Designing a Minibinder for an LptE Family Protein

How can a small helical protein grip a surface that mixes loops with helices, and nonpolar side chains with charged ones? Covering nonpolar groups is generally favorable, but each polar group taken out of water needs a new partner. This site on a bacterial LptE family protein poses that problem for a 73-residue minibinder with three helices.

The target sequence is: MPNFFNKITVIFSMAFLSSCGFYSFTGASISPDVKTVAVQYFPNRAATIQPTLSQVFTERLKDYFLEQTNLSLEADVGDLNFSGEIIKYEIKPIAIQANEQAAQNRLTIAVKVKFENTKDENKNFEQKFSRYMDYDSSQSLAEVEDNLIEQITNELAEDIFNKAVVNW

The starting binder is: QSDEEMDKLQSAKMAAMFEQAMEEVKLSDEDRAYVLEHYEKAKSGAANGGSLEEVNKEYAKAYLLLKARAAAQ

Predicted complex (target, then binder):
């Protein structure tokens, strides 16, 4: 039996499964020698300080990796390392009506992320990620803010995850 | 603004938000005591010269705990 041909077939199958995403709904492709991830606290450095945002985002990024991978969290340094800061928390009116009132408001959250892969430095990056959600101007921010932050930080965590371990 | 000034501003905003929420939210005596314990821990860290980053984490945890217990009412 040509051992070389069988090895190529197995490698192809593993590559197909990873690229098709059949075993992962996120499509992650993580090297088998990567076992751990560390996520540092992301301090808030935006012009507008939302006081819980650092804690909510940092924990969401940790949870996203725990939910989507077999990686274990490390407190200080892992095989994968995330650090950075919150750089934007902004609300502005969108879609001004004829009475000069906004029909919607837009909450935008942006983070600056530094990522290090200790097993493959070619995967390292330092990049801004930004997401927003619109809400009806009839709703006060106080009524919707917690839900908006939850949804936006989830989208940011997904974008960061995809950049770090999917879109190599 | 320096990172220290930003952290001090965050601490001040969180403390003010927490105190306002405690006046407005109805909690059981047990939940109130538990939430206050976390808040006092954060205040103690700030008063004793603890790291501003760690103080801000503890303030955020106290506020999030307050909101979680209030939502369960």
């Amino acid at each position: 039996m040509p051992n070389f041909f069988n090895k190529i077939t197995v490698i192809f199958s593993m590559a197909f499964l990873s690229s098709c995403g059949f075993y992962s709904f996120t499509g992650a492709s993580i090297s088998p020698d990567v076992k751990t991830v560390a996520v540092q606290y992301f301090p808030n450095r935006a012009a507008t300080i939302q006081p819980t945002l650092s804690q909510v985002f940092t924990e969401r990024l940790k949870d996203y990796f725990l939910e989507q991978t077999n990686l274990s969290l490390e407190a200080d340094v892992g095989d994968l390392n995330f650090s950075g800061e919150i750089i934007k928390y902004e609300i502005k009116p969108i879609a001004i009506q004829a009475n000069e009132q906004a029909a919607q408001n837009r909450l935008t959250i942006a983070v600056k992320v530094k990522f290090e892969n200790t097993k493959d430095e070619n995967k390292n990056f330092e990049q801004k990620f930004s997401r927003y959600m619109d809400y009806d101007s009839s709703q006060s921010l106080a009524e919707v803010e917690d839900n908006l932050i939850e949804q936006i930080t989830n989208e940011l965590a997904e974008d960061i995850f995809n950049k770090a371990v999917v879109n190599w | 603004q320096s990172d220290e000034e930003m952290d001090k501003l965050q601490s001040a905003k969180m403390a003010a938000m927490f105190e306002q929420a405690m006046e407005e939210v109805k909690l059981s005596d047990e939940d109130r005591a538990y939430v206050l314990e976390h808040y006092e821990k954060a205040k103690s860290g700030a008063a004793n010269g603890g790291s501003l980053e760690e103080v801000n984490k503890e303030y955020a945890k106290a506020y999030l705990l307050l909101k979680a217990r209030a939502a369960a009412q």

Nothing here is measured in a laboratory: structures and binding outcomes alike are computed. Each mutant is built from and compared with the best design so far, called the reference. All replacements are in the binder.

Problem. In helix 1, Met6 rests against target Arg45, and Leu9 grazes target Ile49. What is the likely effect of Met6 to Leu with Leu9 to Ala?

Solution. Binding is predicted to improve, and this mutant becomes the reference. Leu6 only brushes Arg45, and Ala9 has no lasting contact. The binder shifts: its Leu52 and Asn56 reach target Tyr41, while its Asp3, Lys57 and Ala60 lose packing contacts. The new seating may explain the gain, though neither replacement can be credited alone.

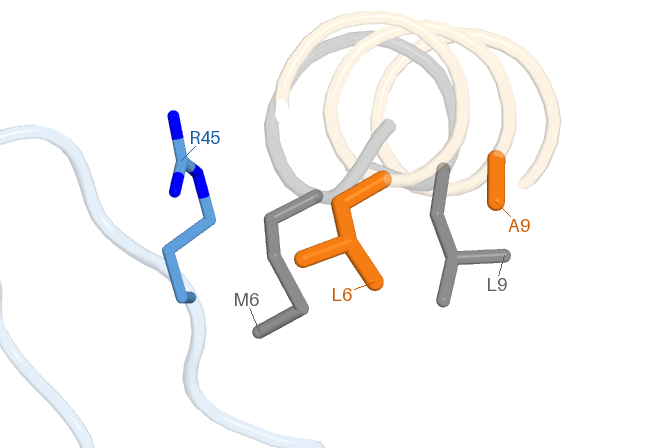
Met6 to Leu and Leu9 to Ala near target Arg45, with the old binder laid onto the new pose, old side chains in gray, new ones in orange and the target's in blue. Here and below, any dashes link polar atoms that lie close in one sampled model; a bond that most other predictions lack is treated as absent in the text.

Problem. Tyr63 in helix 3 lies against target Gln50, Pro51 and Thr52 and hydrogen-bonds to Gln50. Does Tyr63 to Arg make the binder stick better?

Solution. No, predicted binding is far worse, and Tyr63 stays. The mutant cannot be placed reliably on the target. A flexible, charged side chain is probably a poor substitute for a flat ring covering this patch.

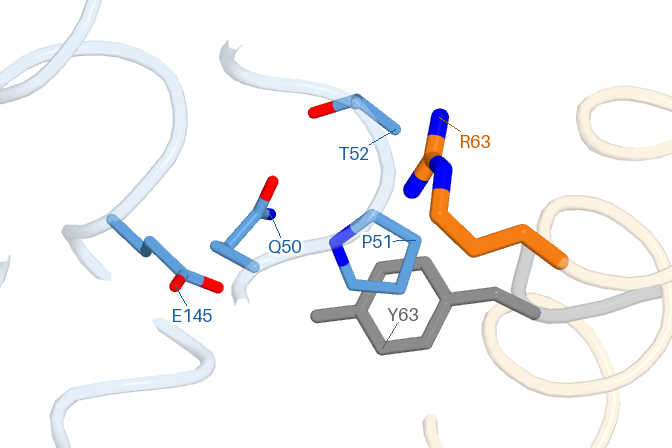
Tyr63 to Arg, laid onto the earlier pose, with target Gln50, Pro51, Thr52 and Glu145.

Problem. Asp7 in helix 1 forms a salt bridge with target Arg45, and Leu64 in helix 3 touches target Thr52. After Asp7 to Pro and Leu64 to Met, does the binder attach better?

Solution. No, it is expected to attach less well, so the reference stands. Met64 still touches Thr52, but Pro7 loses the salt bridge. Proline also tends to disturb helices, making it the likelier culprit, although the two effects are not separated.

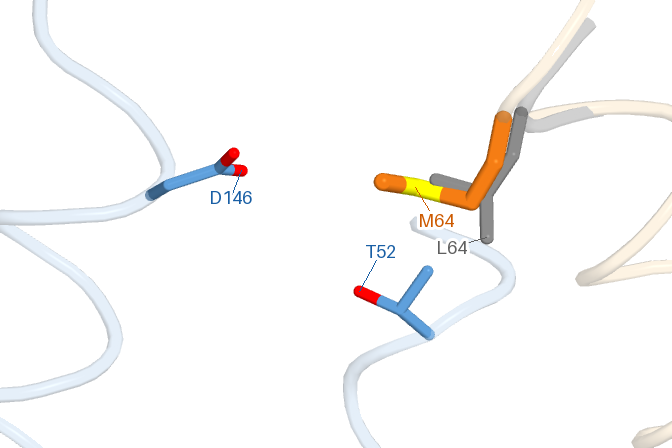
Leu64 to Met, with target Thr52 and Asp146.

Problem. In helix 1, Asp7 pairs with target Arg45, and Lys13 hydrogen-bonds to the backbone of target Ala47. In helix 3, Glu53 touches target Tyr41 near target Glu59, and Ala60 skims target Pro51 and Thr52. Is combining Asp7 to Asn, Lys13 to Met, Glu53 to Arg and Ala60 to Ser an improvement?

Solution. No, it is a large predicted step backward and is discarded. No dependable bound arrangement emerges. Weakening the polar links of helix 1 may outweigh any relief of repulsion near Glu59.

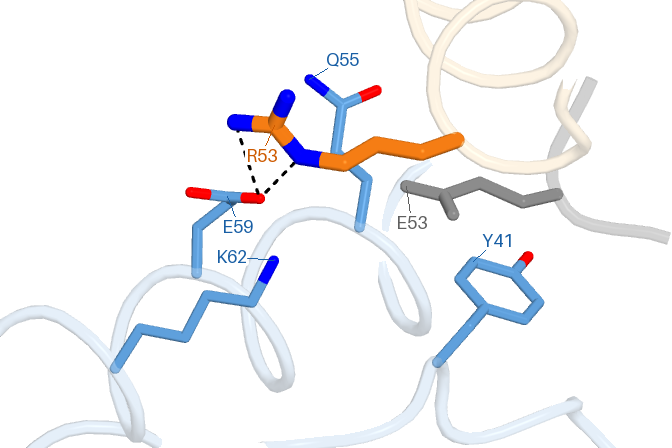
Glu53 to Arg, with target Tyr41, Gln55, Glu59 and Lys62.

Problem. Ala60 sits in light contact with target Pro51 and Thr52. What is the likely effect of Ala60 to Thr alone?

Solution. The prediction is a loss in binding, so alanine stays. The mutant's position on the target is uncertain, but a branched side chain may be harder to accommodate where helix 3 approaches so closely.

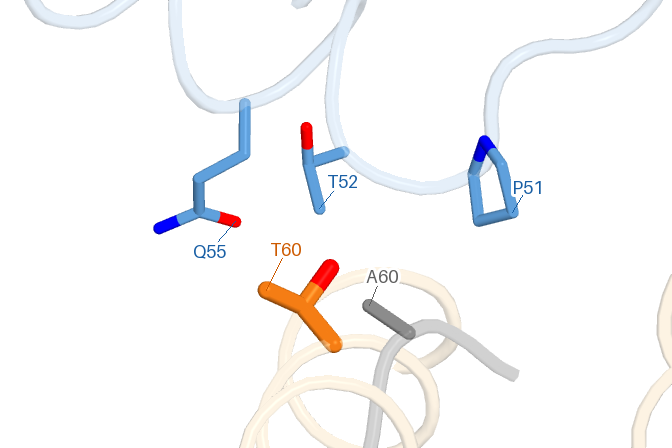
Ala60 to Thr, with target Pro51, Thr52 and Gln55.

Problem. Ala72, near the end of helix 3, has no regular contact with the target. Does Ala72 to Gln help the binder stick?

Solution. Yes, computed binding improves, and the replacement is kept. Gln72 also stays off the target, while binder Asp3 gains packing with target Arg45, and binder Leu52 with target Pro43. Any benefit seems indirect.

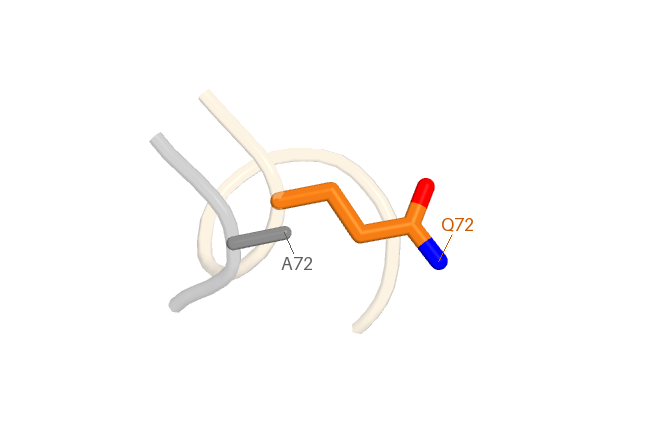
Ala72 to Gln, with no target residue close enough to draw.

Problem. Met22 in helix 1 also lies outside the interface. Does the binder attach better after Met22 to Ile?

Solution. Yes, it is predicted to attach better, giving a new reference. Ile22 finds no target partner, but binder Met17 now meets target Pro51. Isoleucine may adjust how the binder's helices fit together.

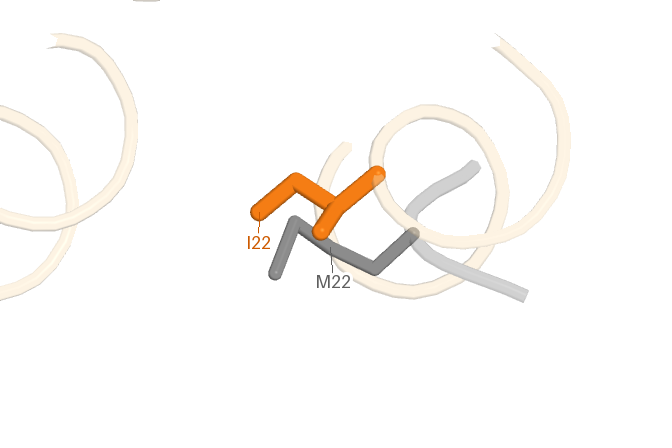
Met22 to Ile, with no target residue within drawing range.

Problem. Asp3 in helix 1 lies against target Arg45 in a salt bridge, though near the like charge of target Glu85. Lys13 bonds to the backbone of target Ala47 and touches target Ile49. Is Asp3 to Trp with Lys13 to Ser an improvement?

Solution. No, modelled binding falls sharply, and the reference holds. There is no trustworthy bound structure to inspect. Tryptophan cannot form the salt bridge, and serine is probably too short to replace lysine; either could matter.

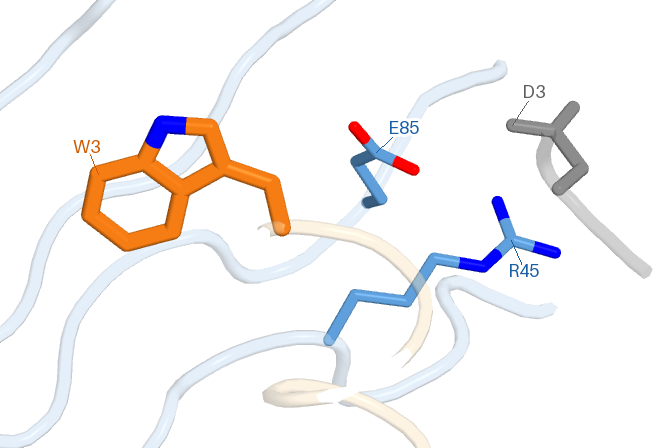
Asp3 to Trp, laid onto the earlier pose, with target Arg45 and Glu85.

Problem. His38 in helix 2 makes no sustained target contact. What is the likely effect of His38 to Lys?

Solution. A large loss in binding is predicted, so histidine remains. Lys38 is also away from the target, yet the binder shifts. Its Lys57 reaches target Tyr41, while its Gln10 and Lys13 lose hydrogen bonds to the backbone of target Ala46 and Ala47. His38 may help maintain the shape that presents helix 1.

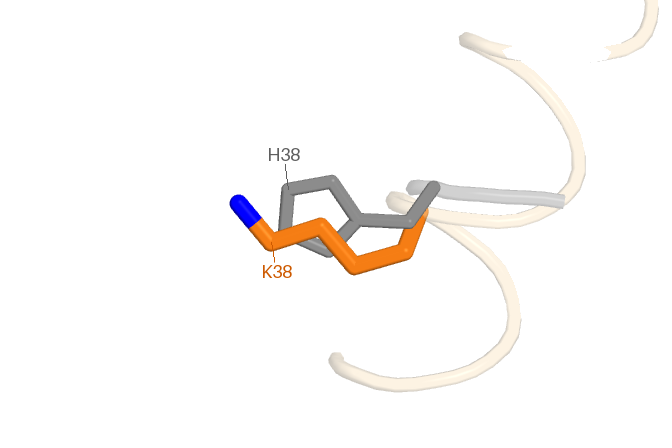
His38 to Lys, with the old binder laid onto the new pose and no target residue near enough to draw.

Problem. Leu65 in helix 3 has no consistent partner on the target. Does Leu65 to Glu make this reference stick better?

Solution. No, computed binding is much worse, and the mutant is set aside. Glu65 gains no partner. Binder Lys57 and Lys61 meet target Tyr41 and Gln55, but binder Gln10 and Lys13 again lose their bonds to the target backbone. In this sequence, the replacement seems to disturb the interface indirectly.

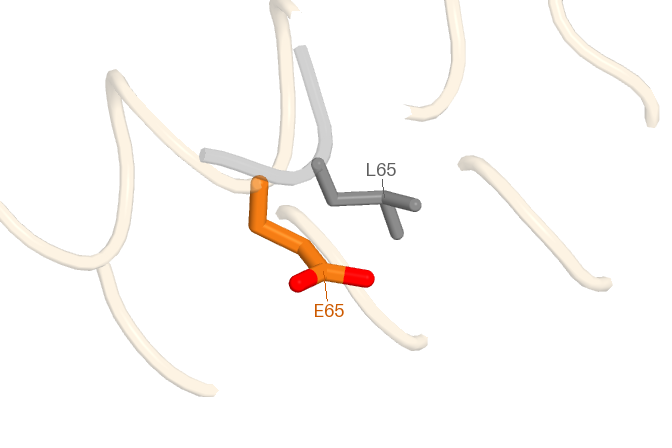
Leu65 to Glu, with the old binder laid onto the new pose and no target residue in drawing range.

Problem. Asn56 in helix 3 touches target Tyr41 and hydrogen-bonds to it and to the backbone of target Pro51. Ala60 grazes target Pro51, Thr52 and Gln55. Is Asn56 to Glu with Ala60 to Thr an improvement?

Solution. No, it is predicted to be a major setback, and neither is kept. Glu56 retains the Tyr41 contacts, Thr60 takes over the Pro51 bond, and binder Gln10 gains one to the backbone of target Asn44. However, binder Leu52 and Leu64 lose their packing with target Tyr41 and Thr52. The larger side chains may unseat helix 3 despite the hydrogen bonds they form.

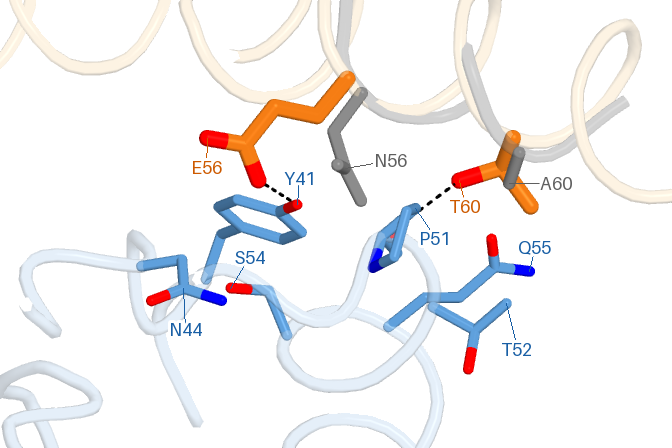
Asn56 to Glu and Ala60 to Thr, with target residues including Tyr41, Pro51, Thr52 and Gln55.

Problem. Leu52 in helix 3 rests on target Tyr41 and Pro43. Phe18, Ala46 and Tyr59, in binder helices 1, 2 and 3 respectively, lack lasting target contacts. What is the likely effect of Phe18 to Leu, Ala46 to Leu, Leu52 to Ile and Tyr59 to Phe?

Solution. A gain in binding is predicted, and all four carry forward. Ile52 only brushes Tyr41, and the others remain off the target. Binder Gln10 bonds to the backbone of target Asn44, and binder Asn56 and Lys57 engage target Gln55. Binder Glu53 escapes the like charge of target Glu59, though the Lys13 hydrogen bond and Asn56 packing lapse. Repacking within the binder may be responsible, but no single replacement is isolated.

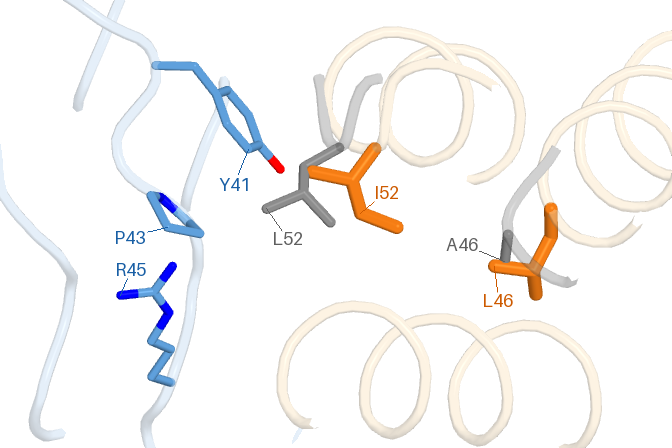
Leu52 to Ile and Ala46 to Leu, with target Tyr41, Pro43 and Arg45.

Problem. Neither Gln20 in helix 1 nor Leu65 in helix 3 keeps contact with the target. Does Gln20 to Glu with Leu65 to Glu make the binder stick better?

Solution. Yes, predicted binding improves, and both enter the reference. Neither glutamate engages the target. Binder Asp7 now touches target Pro43, and binder Tyr63 hydrogen-bonds to target Glu145. Binder Lys67 loses a salt bridge to Glu145, and binder Met17 leaves target Pro51. Since Glu65 alone fares badly in an earlier reference, its effect probably depends on Glu20 or the four intervening replacements. The contacts do not say which.

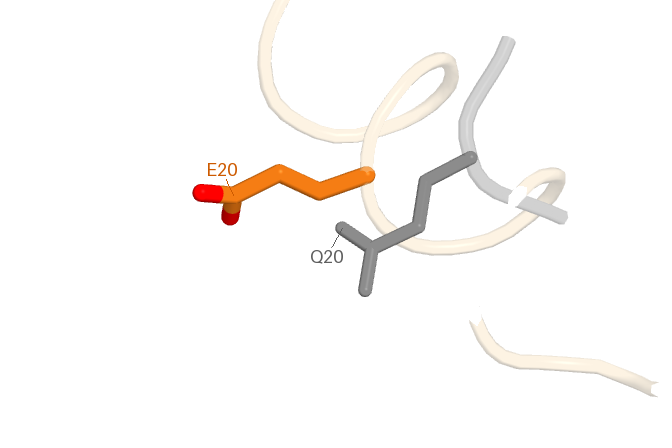
Gln20 to Glu, with no target residue close enough to show.

Problem. Asp3 nestles against target Arg45 in a salt bridge, while Leu36, His38 and Ala42 in helix 2 lie outside the interface. After Asp3 to Tyr, Leu36 to Glu, His38 to Arg and Ala42 to Leu, does the binder attach better?

Solution. No, it is expected to attach far less well, and all four are dropped. Its placement is unresolved. Losing the charge pair, disturbing helix 2, or both could be responsible.

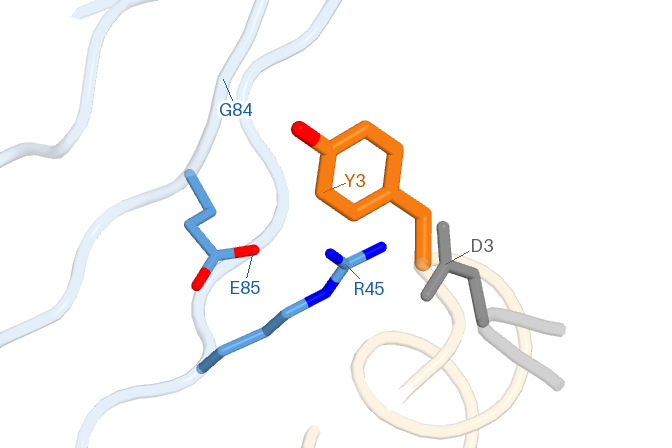
Asp3 to Tyr, laid onto the earlier pose, with target Arg45, Gly84 and Glu85.

Problem. Asn56 hydrogen-bonds to target Tyr41 and, through its own backbone, to target Gln55. Is Asn56 to Phe an improvement?

Solution. No, it is a large step backward in predicted binding, and asparagine stays. Phe56 merely grazes Tyr41, and both bonds disappear. Binder Met17 regains target Pro51, but binder Asp3 loses target Arg45, and binder Asp7 loses target Pro43. Together with the glutamate mutant, this suggests that a compact, neutral polar group suits position 56.

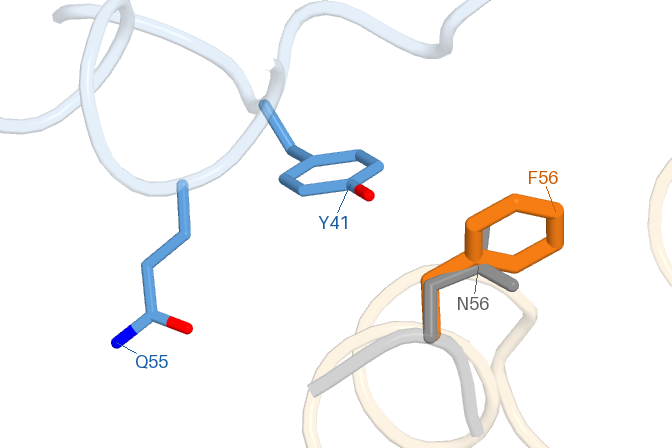
Asn56 to Phe, with target Tyr41 and Gln55.

Problem. In the current reference, Lys13 bonds to the backbone of target Ala47 and lies along target Ile49. Lys67 in helix 3 forms a salt bridge with target Asp146. What is the likely effect of Lys13 to Asp with Lys67 to Met?

Solution. A steep loss in binding is predicted, leaving the reference unchanged. No convincing complex forms in the calculation. Aspartate lacks lysine's reach and hydrogen-bond donor, and methionine cannot form a salt bridge, so both may contribute.

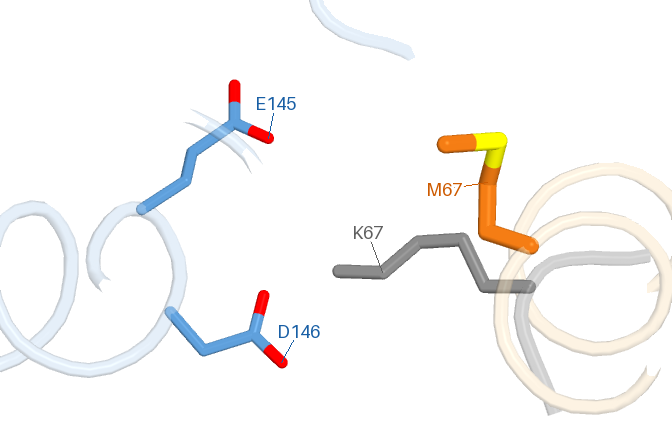
Lys67 to Met, laid onto the earlier pose, with target Glu145 and Asp146.

Problem. Lys13 contacts target Ala47 and Ile49, while Tyr63 covers target Pro51 and Thr52 and hydrogen-bonds to target Glu145. Does Lys13 to Glu with Tyr63 to Thr help the binder stick?

Solution. No, computed binding is far worse, and neither is adopted. The bound arrangement is again uncertain. Glutamate cannot donate lysine's hydrogen bond, and threonine is probably too small to span tyrosine's contacts.

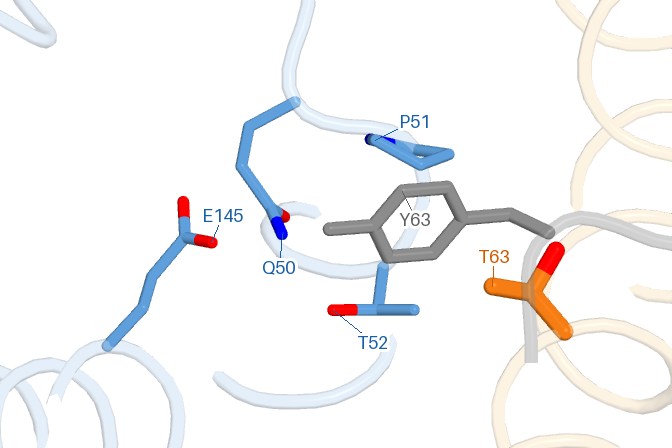
Tyr63 to Thr, with target Gln50, Pro51, Thr52 and Glu145.

The best design overall is the reference that gains Glu20 and Glu65, and it also carries Leu6, Ala9, Leu18, Ile22, Leu46, Ile52, Phe59 and Gln72. It is predicted to bind far better than the start, and its interface is modelled with confidence.

Its sequence is: QSDEELDKAQSAKMAAMLEEAIEEVKLSDEDRAYVLEHYEKAKSGLANGGSIEEVNKEFAKAYLELKARAAQQ

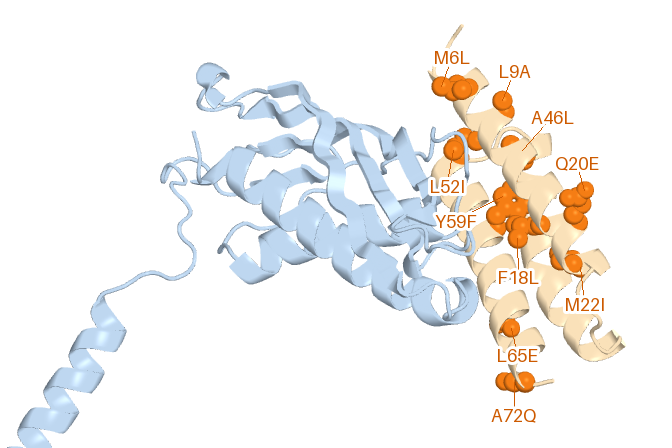
The whole final complex, with the target pale blue, the binder pale orange and side chains that differ from the start as orange spheres.

What does this target want from a binder? On helix 1, the predictions favor acidic side chains at positions 3 and 7 to pair with target Arg45, with Leu6 alongside. They favor long hydrogen-bond donors, Gln10 and Lys13, for the backbone of target Asn44, Ala46 and Ala47, while nonpolar Met14 covers target Pro51. Positions 10 and 14 are supported only by modelled contacts, and positions 3, 6, 7 and 13 are varied only in combinations.

On helix 3, the predictions favor a small amide at 56 for target Tyr41, which binder Glu53 also touches. They prefer alanine at 60, tyrosine at 63 and a nonpolar residue at 64 around target Pro51 and Thr52, with a positive charge at 67 for target Asp146. They argue against removing the salt bridges, shortening Lys13 or reversing its charge, enlarging positions 56 and 60, or giving up the ring at 63. Replacements outside the interface, such as a positive charge at 38, can also be costly, while others are predicted to help, so each needs judging in the sequence that will carry it.